The starting design is a nanobody that sits with all three CDR loops against a largely helical surface of an XRE family transcriptional regulator from Bacteroidales.

Target: MAVTKAILEKWMVAQKRHRLSDKQVQMARELGLNPDKLGKIDNHKQEPWKAPLPQFIEHIYFKRFKREKPETVKPLKQILKEMETKKKLQKEKKEERRKQRALSSDSAAE

Starting design: QVQLVESGGGLVQVGGSLRLSCVVSGSVSDILLIGWYRQAPGKRREMVADITMGGNTKYAGSVKGRFTISRDNAKKTSYLQMNNVKPEDTGVYYCRLFNMDDYWGQGTQVTVSS

The predicted pose of the binder on its target:
Amino acid sequence: MAVTKAILEKWMVAQKRHRLSDKQVQMARELGLNPDKLGKIDNHKQEPWKAPLPQFIEHIYFKRFKREKPETVKPLKQILKEMETKKKLQKEKKEERRKQRALSSDSAAE
Amino acid sequence: QVQLVESGGGLVQVGGSLRLSCVVSGSVSDILLIGWYRQAPGKRREMVADITMGGNTKYAGSVKGRFTISRDNAKKTSYLQMNNVKPEDTGVYYCRLFNMDDYWGQGTQVTVSS
């Protein structure tokens, strides 16, 4: 599953807007929900057979996955920080390879 | 009130294709999760596939690569495209609307003949 900074930032906005816990955000993400469209589900006042959005997410998560908790729950800020660290490390590896190629090219010219 | 009506069942030859439909009607605006289940004679009802409003799908291992679930949000309809059917696919197919209390359709019979 590909995760981008843009998608995570949308989830951070959605988490605040809908007052979701880190666990509930993880559940919603595993359910494949769209963070921009959670308001369409959070309409229990118009459809009284629905629970409020956080409770609804947990209920459907259990029904679909047969477990009450995700295997891993990380705050979105932590996930973003881990992604940025991974990108920095990859950038450093690419720069080191570029320097090695440049040194080889200079040697060939001489 | 919410009603689910399945259609499209019938007799199909081994290796053939069939498309099931489930229409959701009544006091429902948006569907978070809808699924297809089936029950063969002498067996328990089992999950076949489900799909979220965002298009995330889940399939039973026995139907992966052969069946495709889809949905049309404007028509409040879910489809189950059954390709390369096998005798083991014979059974009554039910749609399920996941909610606090689930809704089930009455079922549609699929019979795979050789």

Both chains are numbered sequentially, not by an antibody scheme. In CDR1, Leu32 rests against target Leu33, Phe56 and Ile60. CDR2 and CDR3 reach target Arg64 and Lys63, respectively. All structures and outcomes here are computed, and none has been checked by experiment. Each design edits the baseline, the best binder predicted so far.

Problem: Binder Asn56 in CDR2 touches target Gly32 and hydrogen-bonds to Arg64, while Phe98 in CDR3 lies against target Lys63. What do N56K and F98Y do?

Solution: The pair is predicted to weaken binding sharply, and no reliable complex emerges. Lysine may be repelled by target Arg64, but neither edit is isolated.

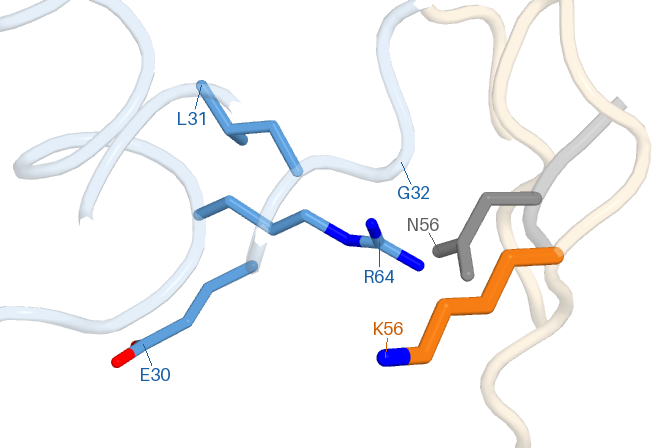
N56K near target Gly32 and Arg64, with the old side chain gray, the new one orange and target residues blue. Only one of the repeated predictions is pictured each time, with dashes for its possible hydrogen bonds; the discussion ignores those that don't recur across predictions.

Problem: Binder Met53 in CDR2 leans on target Lys40 and Ile41. How does M53Q fare?

Solution: Predicted binding is greatly improved, and this becomes the baseline. Gln53 hydrogen-bonds to the backbone of target Asn34 and Lys37. Its amide probably satisfies loop backbone groups that methionine cannot.

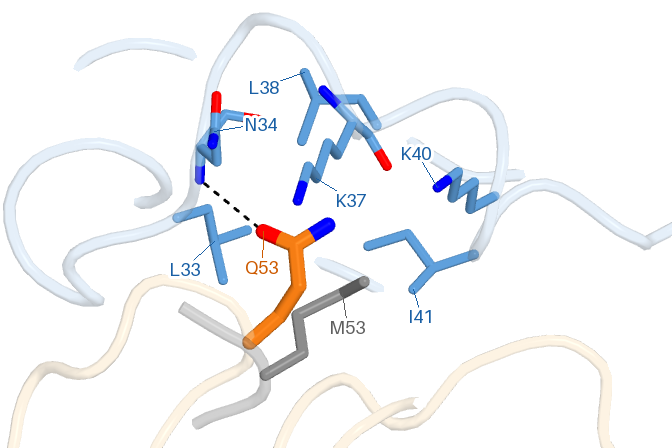
M53Q with target Asn34, Lys37, Lys40 and Ile41.

Problem: Binder Leu33 in CDR1 contacts target Ile60 and Arg64, and Met100 in CDR3 contacts target Ala51, Phe56 and His59. What follows from L33V with M100Q?

Solution: The design comes out far behind in the prediction. Val33 hardly reaches its partners. Gln100 trades Phe56 for target Trp49, Lys50 and a hydrogen bond to Ala51's backbone. Lost hydrophobic contact at either position could be responsible.

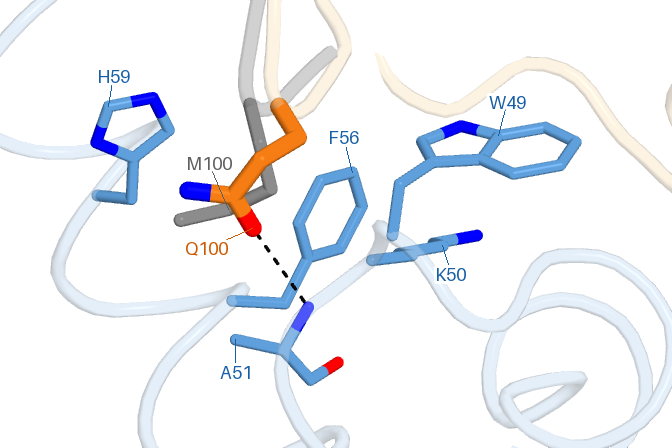
M100Q with target Trp49, Lys50, Ala51, Phe56 and His59.

Problem: Binder Asp30 in CDR1 touches target Lys40 and Ile41, and Asp50 in CDR2 forms a salt bridge with target Arg64. What about D30M and D50Q?

Solution: This is expected to be a much weaker binder, with no dependable placement. Removing negative charges that face basic target residues is a plausible cause.

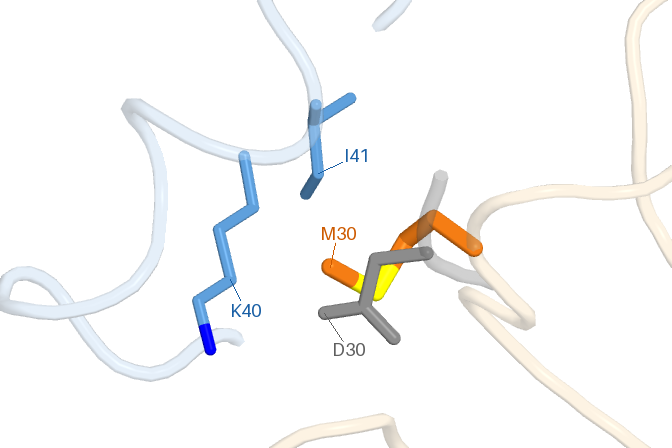
D30M beside target Lys40 and Ile41.

Problem: Binder Leu32 sits among target Leu33, Ile41, Phe56 and Ile60, while Thr52 in CDR2 touches target Leu31 and hydrogen-bonds to its backbone. How do L32M and T52S compare?

Solution: They are predicted to strengthen binding, and both join the baseline. Met32 also reaches target Ile57, and Ser52 bonds to the backbone of both Leu31 and Gly32. Flexible methionine may fill the pocket better, and serine may nestle closer, though their contributions cannot be separated.

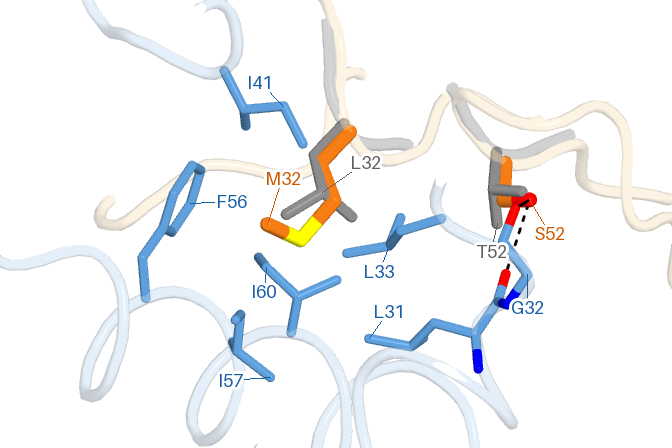
L32M and T52S with target Leu31, Gly32, Leu33, Ile41, Phe56, Ile57 and Ile60.

Problem: Binder Leu33 meets target Ile60 and Arg64, and Ser52 bonds to the target backbone at Leu31 and Gly32. What happens with L33Y and S52L?

Solution: Predicted binding is heavily reduced, and the pose becomes uncertain. Both replacements are bulkier and may crowd the interface, and leucine lacks serine's hydroxyl.

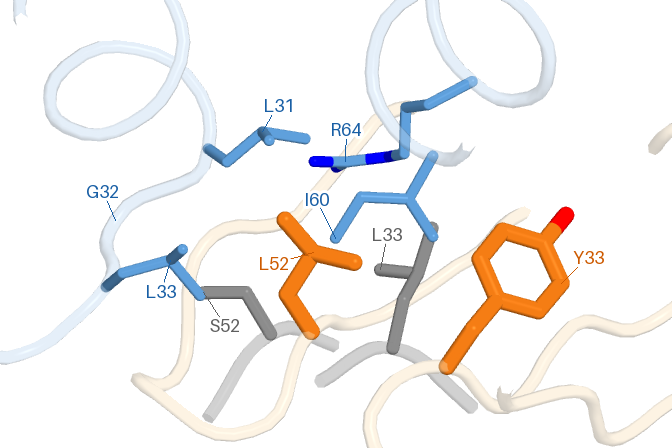
S52L and L33Y near target Leu31, Gly32, Ile60 and Arg64.

Problem: With binder Ser52 holding that same target backbone, what does S52R do alone?

Solution: It falls far behind in the prediction, without a trustworthy complex. Arginine is probably too large for this spot, and brings positive charge near target Arg64.

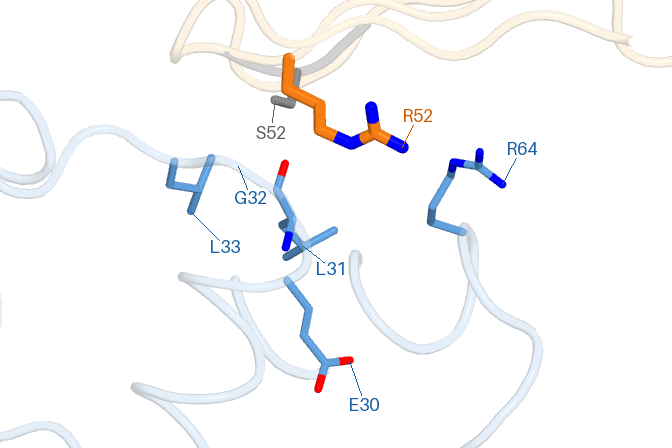
S52R near target Leu31, Gly32 and Arg64.

Problem: Binder Asp50 lies against target Arg64 and pairs with its charge. How does D50E fare?

Solution: The edit is predicted to weaken binding considerably. Glu50 keeps the salt bridge, but binder Met32 loses target Ile57, binder Leu33 loses Ile60, and Ser52 loses its bond to Leu31. The extra methylene seems to nudge the binder out of position.

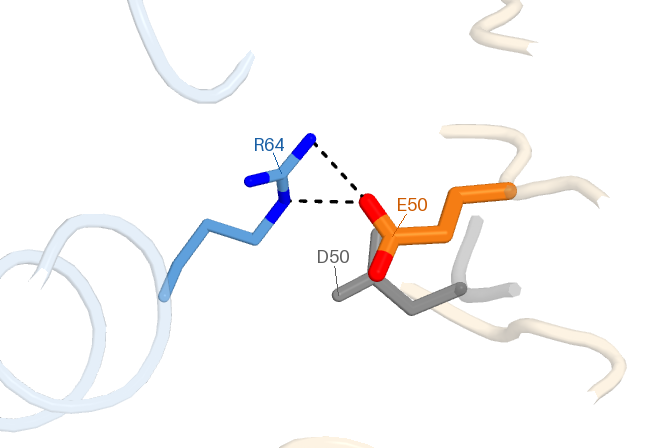
D50E facing target Arg64.

Problem: In this baseline, binder Ser29 in CDR1 hydrogen-bonds to target Lys40's backbone, and Asp102 in CDR3 forms a salt bridge with target Lys63. What comes of S29T and D102E?

Solution: A much weaker binder is expected. Thr29 only grazes Lys40, and Glu102 bonds to target His59 instead of Lys63. Contacts with target Ile57 and Ile60 also slip, suggesting that one or both edits shift the fit.

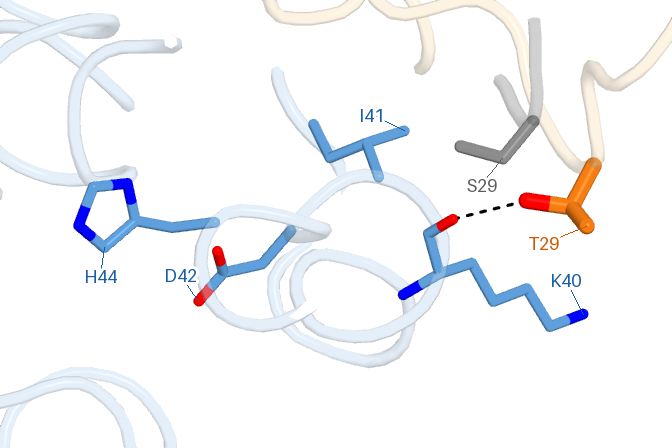
S29T near target Lys40 and Ile41.

Problem: Binder Asp50 pairs with target Arg64, while Arg96 in CDR3 sits near the like-charged target Lys63. What do D50E and R96E give?

Solution: Predicted binding drops steeply, with no convincing pose. Glu96 could in principle attract Lys63, but D50E is already costly alone, so the reversal's own effect is unknown.

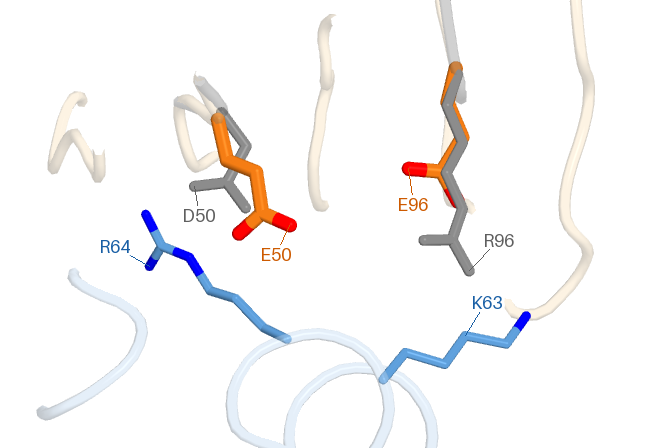
D50E and R96E laid onto the baseline's pose, with target Lys63 and Arg64.

Problem: Binder Ile51 and Thr57 in CDR2 only brush target Arg64. What is the effect of I51D and T57E?

Solution: The design lands far behind in the prediction. Neither acid makes a lasting target contact, and binder Asp30, Met32 and Leu33 each lose a partner. Position 51 usually points into a nanobody's core, so a charge there may distort CDR2.

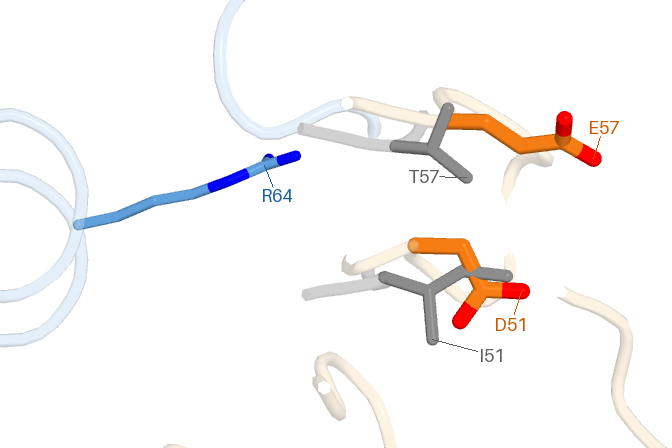
I51D and T57E near target Arg64.

Problem: In CDR3, binder Phe98 contacts target Ile60 and Lys63, while Asn99 touches target Phe56 and bonds to Lys63 through its own backbone. How do F98Y and N99S perform?

Solution: This design is expected to be a stronger binder and becomes the baseline. Tyr98 keeps its partners, and Ser99 keeps the bond but now meets target Trp49. Binder Val2 and Ser27 also engage Trp49, and Val28 bonds to target Glu47. The smaller serine may let that target loop settle closer, although neither edit is tested alone.

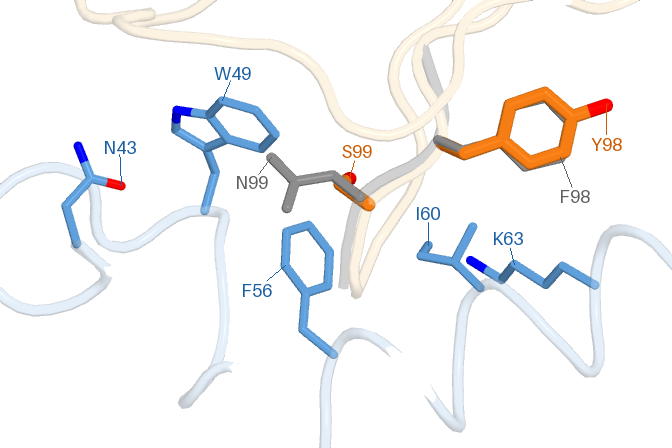
N99S and F98Y with target Trp49, Phe56, Ile60 and Lys63.

Problem: Binder Asp102 rests on target Lys63 in a salt bridge. What does D102P change?

Solution: Predicted binding is essentially unchanged, so the baseline stays. Pro102 has no steady target partner, and binder Ser99 loses its bond to Lys63. The salt bridge appears dispensable, perhaps because it is exposed to water.

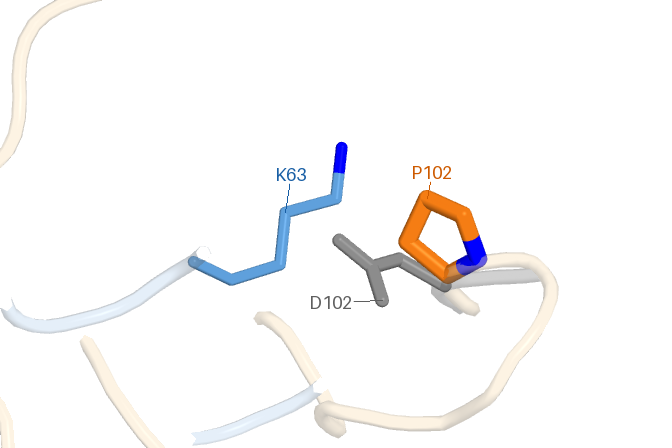
D102P near target Lys63.

Problem: Binder Ser52 still hydrogen-bonds to the backbone of target Leu31 and Gly32. What about S52W?

Solution: It is predicted to weaken binding severely, leaving the pose unresolved. As with arginine and leucine, the likely trouble is bulk where only a small hydroxyl side chain fits.

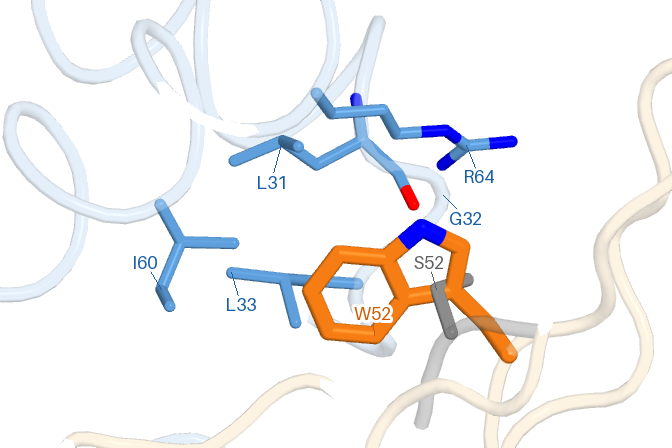
S52W near target Leu31, Gly32, Ile60 and Arg64.

Problem: Binder Asn56 touches target Leu31 and bonds to Arg64 through backbone and side chain. How does N56S compare?

Solution: It comes out about level in the prediction and is not carried forward. Ser56 gives up Leu31 but preserves the bonds to Arg64, so a small, neutral polar residue seems sufficient.

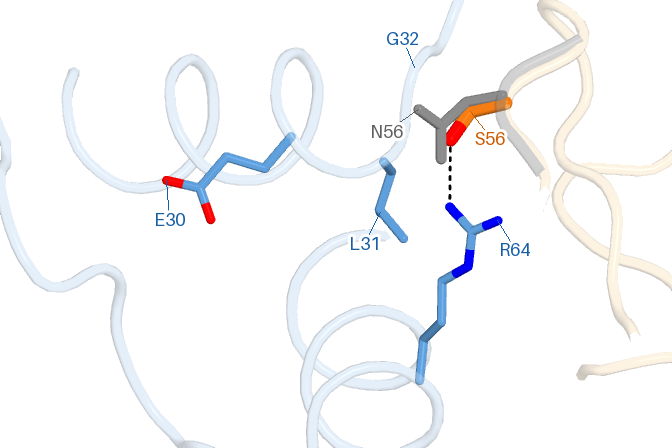
N56S with target Leu31 and Arg64.

Problem: Binder Tyr98 lies against target Ile60 and Lys63, and Asp102 pairs with Lys63. What follows from Y98N and D102Q?

Solution: Predicted binding is greatly reduced. Both new residues merely skim the target, and binder Val2, Ser27 and Val28 lose contacts with target Trp49 or Glu47. Since position 102 tolerates proline, the missing aromatic ring is the likelier cause.

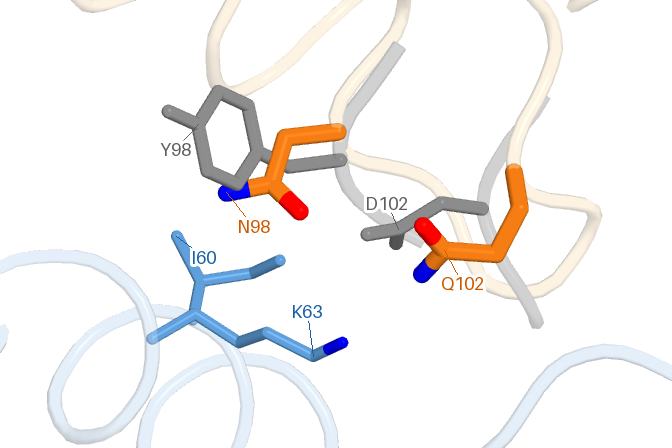
Y98N and D102Q with target Ile60 and Lys63.

Problem: Binder Ser29 now hydrogen-bonds to target Asn43 and Glu47, and Leu33 contacts target Ile60 and Arg64. What do S29L and L33G do?

Solution: The result is expected to be a far weaker binder, with no settled placement. Leucine cannot make serine's side-chain bonds, and glycine removes a hydrophobic contact. Either could account for it.

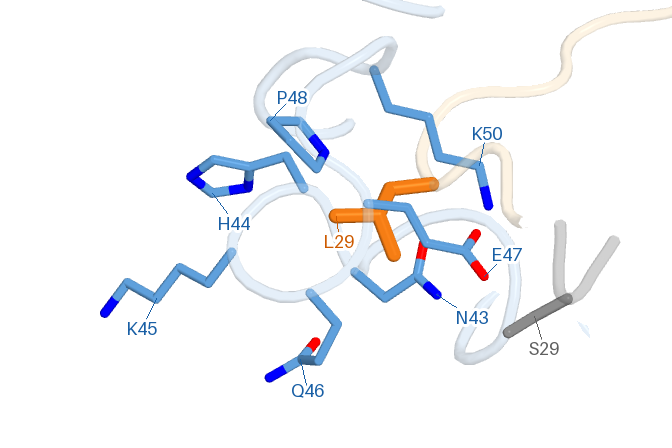
S29L laid onto the baseline's pose, near target Asn43 and Glu47.

Problem: Binder Ser29 bonds to target Asn43 and Glu47, and Asp50 pairs with target Arg64. How do S29P and D50M fare?

Solution: They come out far behind in the prediction, and no credible pose is found. Proline lacks both the hydroxyl and the backbone NH, while methionine cannot form a salt bridge, so both edits may contribute.

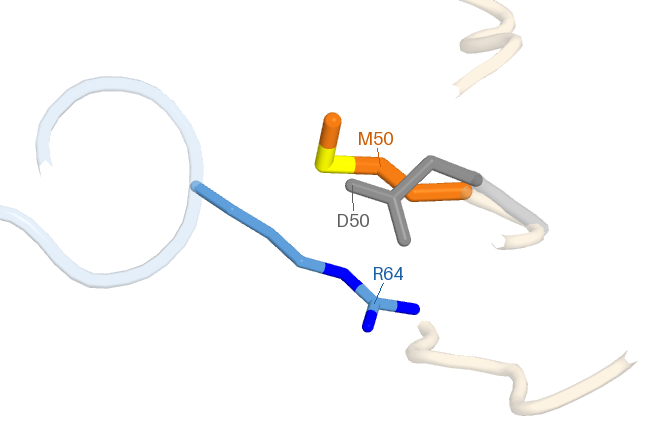
D50M laid onto the baseline's pose, facing target Arg64.

The best design overall carries L32M, T52S, M53Q, F98Y and N99S. Its modelled interface is confident, and it is predicted to bind far more strongly than the start.

Final design: QVQLVESGGGLVQVGGSLRLSCVVSGSVSDIMLIGWYRQAPGKRREMVADISQGGNTKYAGSVKGRFTISRDNAKKTSYLQMNNVKPEDTGVYYCRLYSMDDYWGQGTQVTVSS

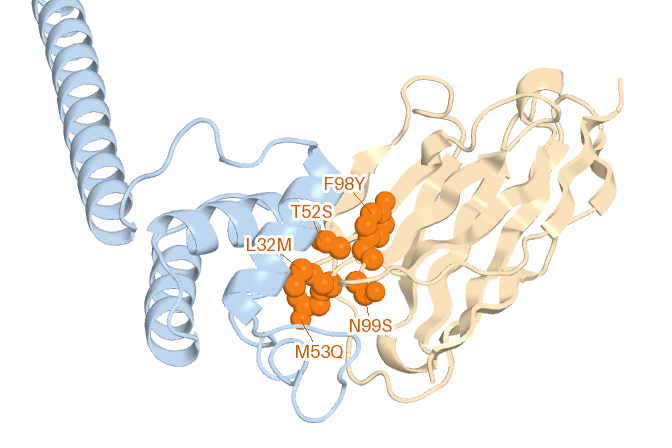
The final complex, with the target pale blue, the binder pale orange and side chains that differ from the start as orange spheres.

Against this target, the predictions favor a hydrophobic center: binder Met32 and Leu33 on the patch around target Ile60, with Met100 at target Phe56 and an aromatic residue at binder position 98. Around it they favor polar groups that fit closely: Ser52 and Gln53 against target backbone, Ser29 toward target Asn43 and Glu47, and the short Asp50 at target Arg64. Ser99 suits the contact with target Trp49, though this rests on paired edits, as does the evidence for binder positions 29, 32, 33, 98 and 100.

Binder position 56 accepts asparagine or serine, and position 102 can do without its charge. The predictions argue against bulk at binder position 52, lengthening or neutralizing Asp50, resizing Leu33, and placing acids at 51 and 57 together.